Engineer: The target is a thioesterase domain-containing protein from Pseudomonadota, possibly just one domain of it.

Target sequence: MTPPEPSTAGVPEGFARHPRRSPLTEPWEPIYFKATPEAYILGLRLAQAHTNSRGLIHGGLIAALADNAMGLSCSVKGGLSGIVTINLSVDYLGSAKIGQWLVFETTFTKVGGSICFAQCFVTADGEPCARANATFKIPNKKS

Starting minibinder, 81 residues: SELHLGKIIRGPHGEELRITYRISPDGRKVRIHAVYRGPDDDDLQDAAFQAAYKYLREVKKKHPNSPITMTIAFLAPNEPD

Here is the predicted structure of the unmutated complex.
Amino acid sequence: MTPPEPSTAGVPEGFARHPRRSPLTEPWEPIYFKATPEAYILGLRLAQAHTNSRGLIHGGLIAALADNAMGLSCSVKGGLSGIVTINLSVDYLGSAKIGQWLVFETTFTKVGGSICFAQCFVTADGEPCARANATFKIPNKKS
Amino acid sequence: SELHLGKIIRGPHGEELRITYRISPDGRKVRIHAVYRGPDDDDLQDAAFQAAYKYLREVKKKHPNSPITMTIAFLAPNEPD
Repeated sequence: MTPPEPSTAGVPEGFARHPRRSPLTEPWEPIYFKATPEAYILGLRLAQAHTNSRGLIHGGLIAALADNAMGLSCSVKGGLSGIVTINLSVDYLGSAKIGQWLVFETTFTKVGGSICFAQCFVTADGEPCARANATFKIPNKKS
Repeated sequence: SELHLGKIIRGPHGEELRITYRISPDGRKVRIHAVYRGPDDDDLQDAAFQAAYKYLREVKKKHPNSPITMTIAFLAPNEPD
């Protein structure tokens, strides 16, 4: 609906607006991405909409975006679509504050025949604030 | 830096994926920009994204020691760039 901002001060080099939208993550926009041969990396500037009642980054947001980053990274590695989360585990290592740049970087993927595995680190201004891992079901193809 | 036309892929529903890339002036970084123009359809956009990522991996083979990044935009059929 609204056109993208023409310039985003404080967005690190290489990031652009993440092109996929969902109802769950819409209140968290703007969300950014950078694709590399190894991963689909998500990024965002922590703002009030991303915080819990104590003004710190919400753990549920971390879980949701880590799930998205890992799922997208598996999908692109394996040329997959329609994968579904089986398990998501998140270790919260530290808090993050408004103004920090968050990065959700998938550091490991393994695409099997029926299941994908992935691991992700979440950093705030380069300091680890979470670690996540997930498994995904690859939908059964009948052709 | 030099702009290269990487690839144009057209699909049966009128969609087009145009991929360009630049190599930084010092020769050390590769930036890929893909533009999908077509219907606002999840399956078509997913296919376009997968095709763009396949191209990204082809560029990695040609430039194995360069940092490579890619972005993609999804535009309506007549939307200006």

Where is the site?

Analyst: It centres on the target's strands and turn from Phe33 to Tyr40, flanked by a loop from Glu13 to Arg20 and a helix end and loop from Ser75 to Ser81. The binder meets it mainly with its first helix and fourth strand. All structures and binding changes here are computed, with no measurement to confirm them.

Engineer: The binder's Leu56 rests against target Thr36 and Pro37. What does L56H do?

Analyst: It is predicted to impair binding. Histidine touches target Ala35 and Thr36 but leaves Pro37, the binder shifts, and its Met70 loses a backbone hydrogen bond to Ala35. A polar ring probably fits this turn poorly.

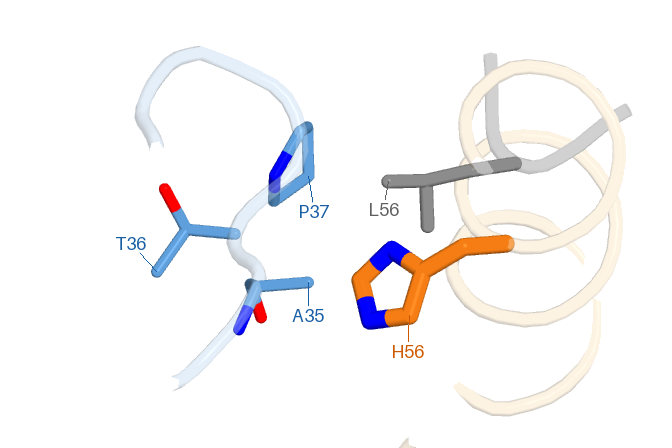
L56H beside target Ala35, Thr36 and Pro37, with the old side chain gray, the new one orange and target residues blue. Each close-up shows one of several predicted models, with close polar atoms joined by dashes; the discussion ignores those that don't recur across predictions.

Engineer: Besides making that bond, Met70 packs against target Ala35. What about M70E?

Analyst: The modelled interaction gets much weaker. No reliable placement emerges, perhaps because a charge is costly where binder and target strands pair.

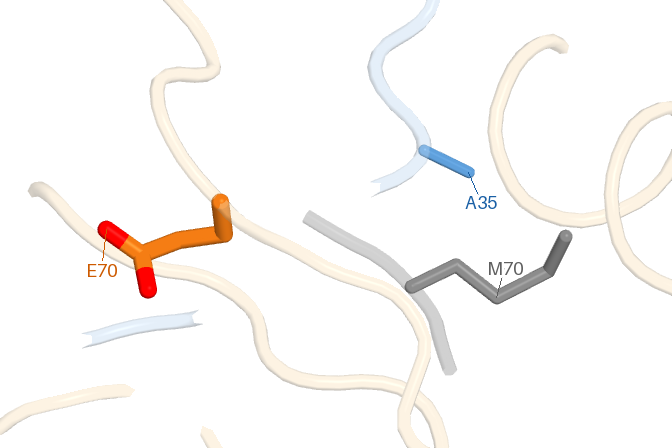
M70E laid onto the earlier design's pose, near target Ala35.

Engineer: And F49D, replacing a ring that touches target Tyr40 and Val76?

Analyst: Binding is predicted to improve, so this becomes the working design. Aspartate forms a salt bridge with target Arg20 and a hydrogen bond with Tyr40, while binder Asp46 gains one with target Ser81. These polar pairings may outweigh the lost packing.

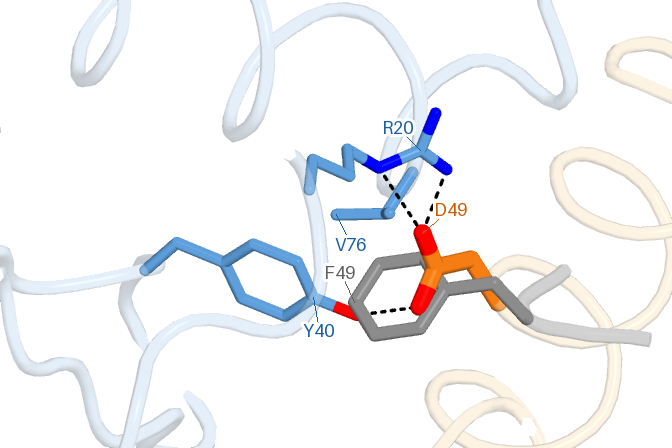
F49D with target Arg20, Tyr40 and Val76.

Engineer: Binder Tyr53 lies among target Ala35, Pro37, Tyr40 and Val76, hydrogen bonding to the backbone of Thr36, Pro37 and Ala39. How does Y53F fare?

Analyst: Predicted binding is about the same, and tyrosine stays. Phenylalanine lacks those bonds but still meets Ala35, Tyr40 and Val76, suggesting that the ring matters more than the hydroxyl.

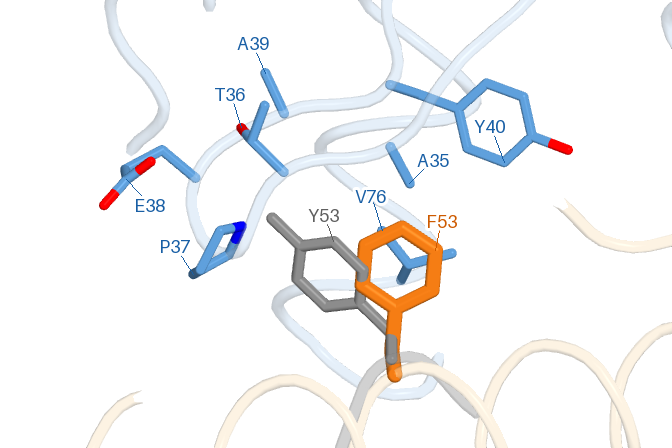
Y53F among target Ala35 to Tyr40 and Val76.

Engineer: Binder Leu56 now covers target Ala35, Thr36 and Pro37. What happens with L56A?

Analyst: The modelled interaction weakens sharply. Alanine only grazes Pro37 and is presumably too short to cover the turn.

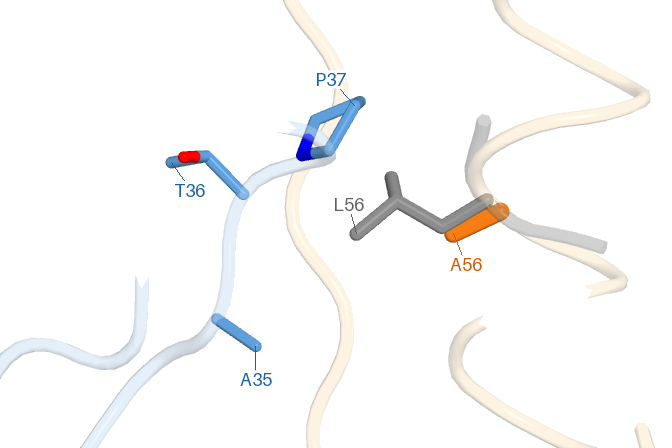
L56A facing target Ala35, Thr36 and Pro37.

Engineer: What about Y53L, replacing the ring between the target's turn and Val76?

Analyst: It is predicted to impair binding greatly. Leucine keeps target Tyr40 and Val76 but loses Ala35, Pro37 and the backbone bonds. Hydrophobicity alone apparently cannot replace a flat ring's reach.

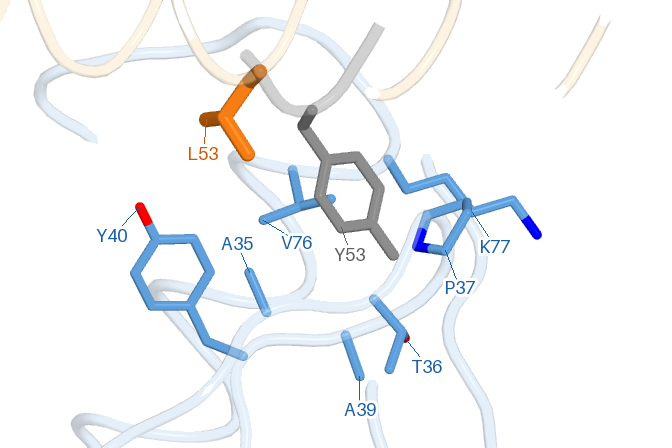
Y53L with target Ala35, Pro37, Tyr40 and Val76.

Engineer: L56I swaps the leucine over target Ala35 to Pro37 for its isomer. What follows?

Analyst: The modelled interaction gets weaker. Isoleucine retains Thr36 and Pro37 but misses Ala35, possibly because it branches closer to the backbone.

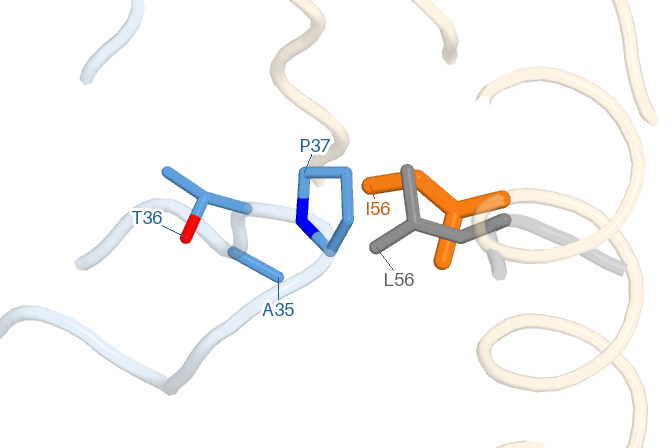
L56I beside target Ala35, Thr36 and Pro37.

Engineer: Binder Thr69 skims target Lys34 to Thr36, binder Thr71 touches target Ala16 and Phe33, and binder Ile72 also meets Phe33. What of T69W+T71I+I72M?

Analyst: Together they are predicted to impair binding severely. Tryptophan reaches target Glu13 and Gly14, isoleucine keeps only Ala16, and methionine stays on Phe33. The binder shifts, and its Arg31 loses a salt bridge to Glu13. Added bulk may displace the strand, though no single mutation can be blamed.

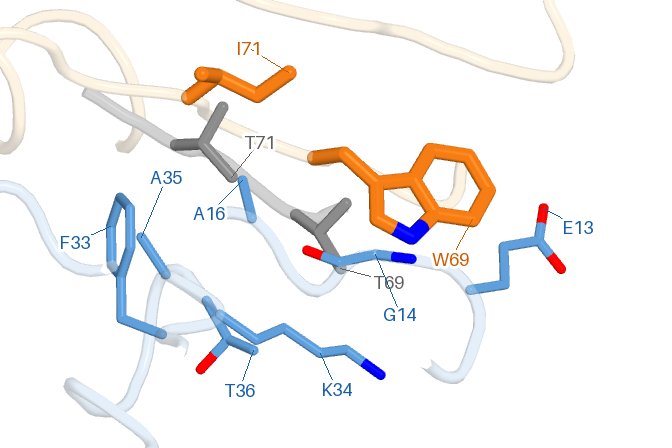
T69W and T71I with target Glu13, Gly14, Ala16 and Phe33 to Thr36.

Engineer: And Y53E, where the tyrosine bonds to the backbone of the target's turn?

Analyst: The modelled interaction becomes far weaker, with no dependable pose. A carboxylate probably suits neither the nonpolar side chains nor the backbone carbonyls there.

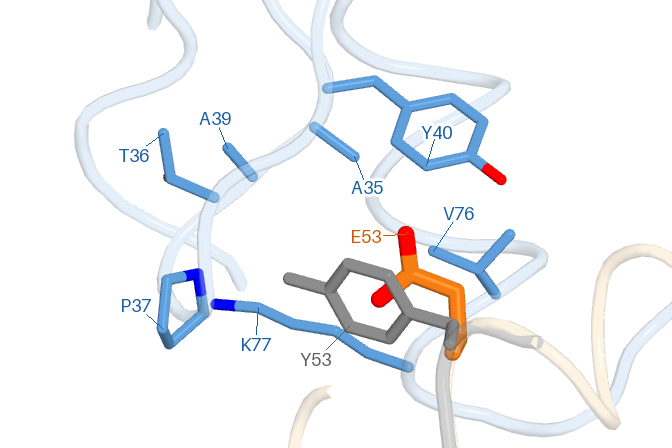
Y53E laid onto the earlier design's pose, near target Ala35, Pro37, Tyr40 and Val76.

Engineer: How does L56M compare with leucine on target Ala35, Thr36 and Pro37?

Analyst: Predicted binding is essentially unchanged, so leucine remains. Methionine reaches the same residues, suggesting that nonpolar coverage of the whole patch is what counts.

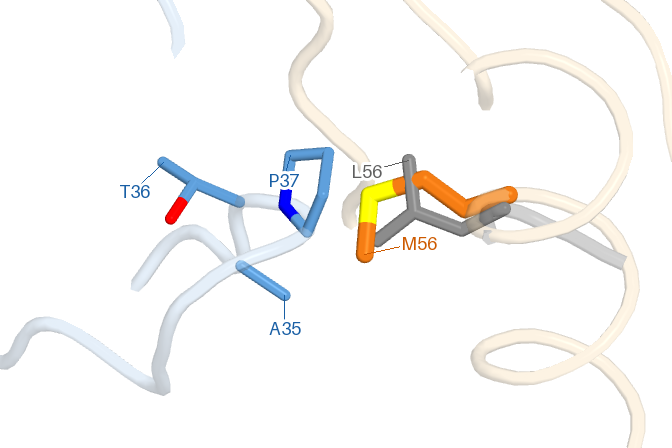
L56M against target Ala35, Thr36 and Pro37.

Engineer: R31V+I68H+F74L changes residues that respectively pair with target Glu13, touch Pro37, and lie against Pro19 and Arg20. What is the outcome?

Analyst: This variant is predicted to impair binding greatly, and it cannot be placed with confidence. Removing a salt bridge while altering packing may be too much, but the individual effects are unresolved.

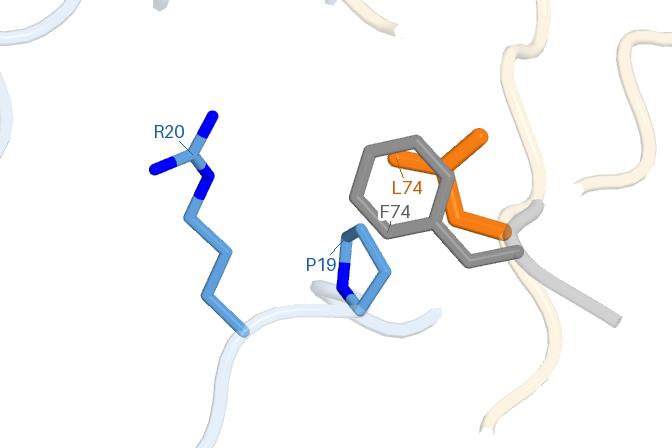
F74L near target Pro19 and Arg20.

Engineer: What does T71I do alone, where the threonine rests on target Ala16 and Phe33?

Analyst: It weakens the modelled interaction. Isoleucine still touches both residues, so the contacts do not explain the preference for threonine.

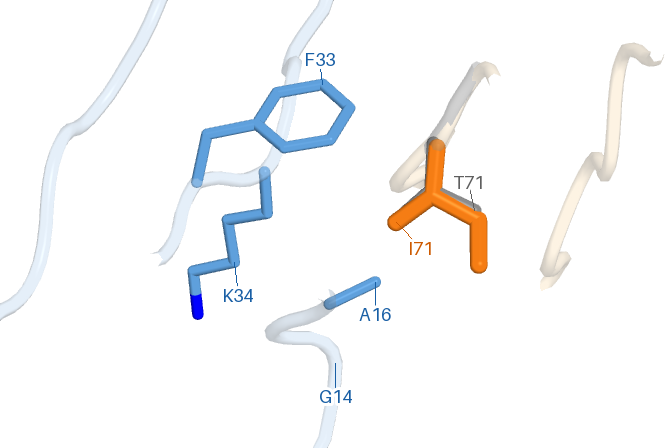
T71I with target Gly14, Ala16, Phe33 and Lys34.

Engineer: Binder Gln50 touches target Gly79 and bonds to the target's Leu80 backbone. Binder Lys60 meets target Pro37, and binder Ala73 brushes target Pro19. What about Q50R+K60Y+A73L?

Analyst: The modelled interaction gets much weaker. There is no trustworthy pose to read contacts from, though the larger side chains might collectively crowd the interface.

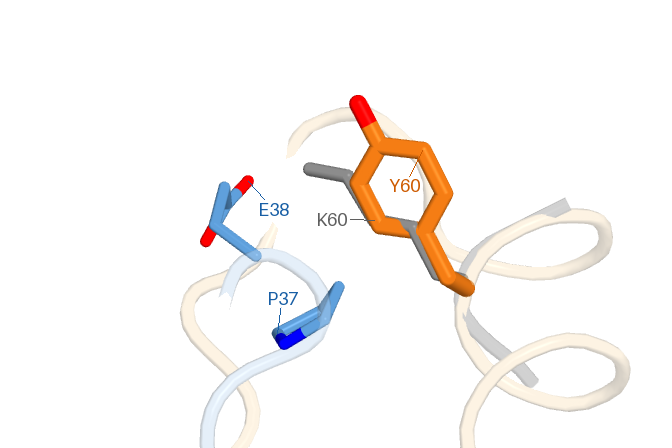
K60Y laid onto the earlier design's pose, near target Pro37 and Glu38.

Engineer: Y53T puts threonine where the ring spans target Ala35, Pro37, Tyr40 and Val76. How does that go?

Analyst: It is predicted to impair binding. Threonine reaches only Val76 and is probably too small, although the contacts leave unclear why it costs less than leucine.

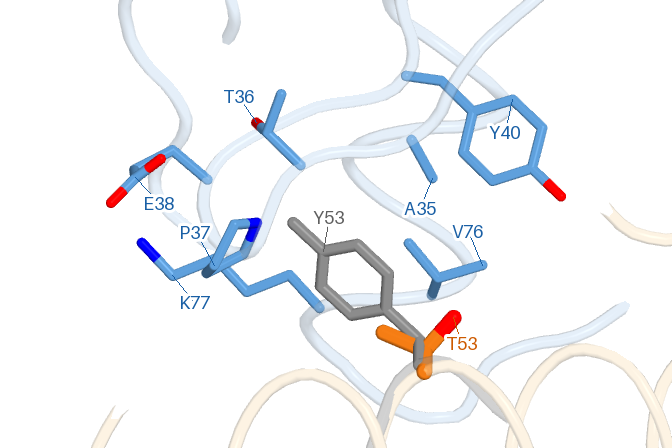
Y53T with target Ala35, Pro37, Tyr40 and Val76.

Engineer: Binder Asp49 pairs with target Arg20 and Tyr40, while binder Ile68 and Ile72 touch target Pro37 and Phe33 respectively. What does D49M+I68V+I72A do?

Analyst: The modelled interaction gets stronger, making this the working design. Methionine lies against Tyr40 without the salt bridge, valine skims the turn, and alanine still meets Phe33. Binder Arg57 gains a hydrogen bond to the target's Val76 backbone, and binder Thr69 settles against target Lys34. Smaller strand residues may let the binder seat better, but the credit cannot be divided among the three.

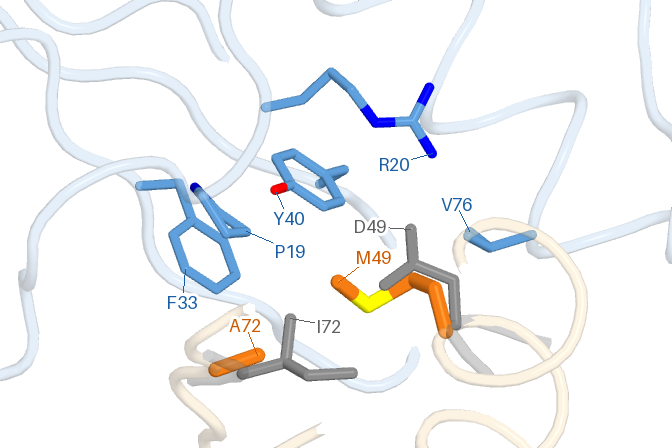
D49M and I72A with target Pro19, Arg20, Phe33, Tyr40 and Val76.

Engineer: With binder Ala72 now against target Phe33, what about A72E?

Analyst: That mutation is predicted to impair binding severely. Glutamate still touches Phe33, but binder Thr69 leaves target Lys34 and binder Arg57 loses a bond to the target's backbone. Burying a charge against the ring is probably costly.

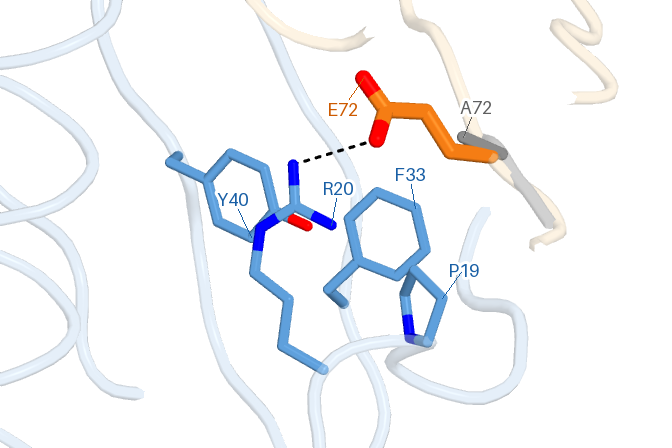
A72E near target Pro19, Arg20, Phe33 and Tyr40.

Engineer: Binder Pro67, in the fourth strand, has no lasting contact with the target. What happens with P67E?

Analyst: Binding is predicted to improve, and the mutation is kept. The contacts do not explain why: glutamate sits near the like charge of target Glu13, and binder Tyr53 loses its bond to the target's Thr36 backbone.

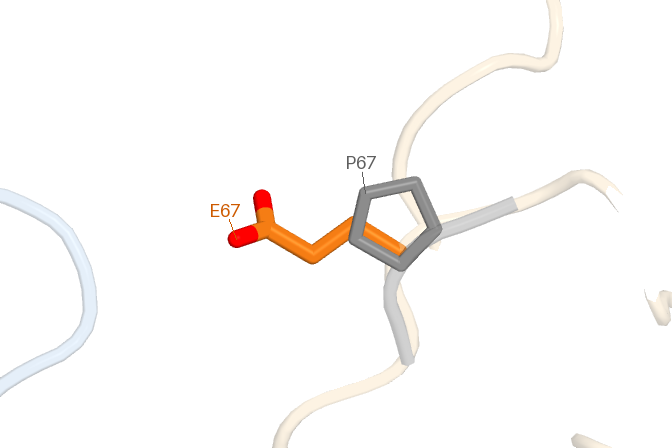
P67E, with no target residue close enough to be drawn.

Engineer: Which design comes out best overall?

Analyst: The one carrying F49M+P67E+I68V+I72A relative to the start. Its modelled interaction is far stronger than the starting design's, and its interface is confidently predicted.

Final design: SELHLGKIIRGPHGEELRITYRISPDGRKVRIHAVYRGPDDDDLQDAAMQAAYKYLREVKKKHPNSEVTMTAAFLAPNEPD

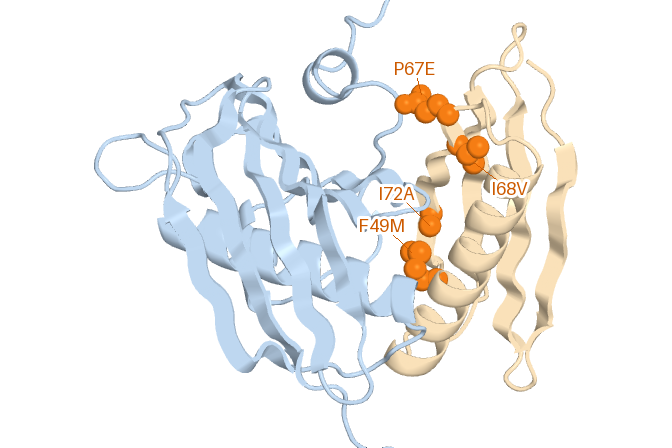
The final complex, with the target pale blue, the binder pale orange and side chains that differ from the start as orange spheres.

Engineer: What does this target want from a binder?

Analyst: On the binder's helix, the predictions favor an aromatic ring at 53, between target Ala35 and Val76, and leucine or methionine at 56 to cover target Ala35 to Pro37. Position 49, beside target Tyr40, is more permissive: aspartate is favored over phenylalanine, and methionine serves in combination with other mutations. Around this core, binder Arg31 and Asp46 form salt bridges with target Glu13 and Arg20, though neither is tested alone.

On the binder's strand, they favor Met70 paired with target Ala35, threonine at 71 and an uncharged residue such as alanine at 72 against target Phe33, and glutamate at 67 for unclear reasons. They disfavor glutamate at 53, 70 or 72, losing the ring at 53, and short, polar or beta-branched side chains at 56.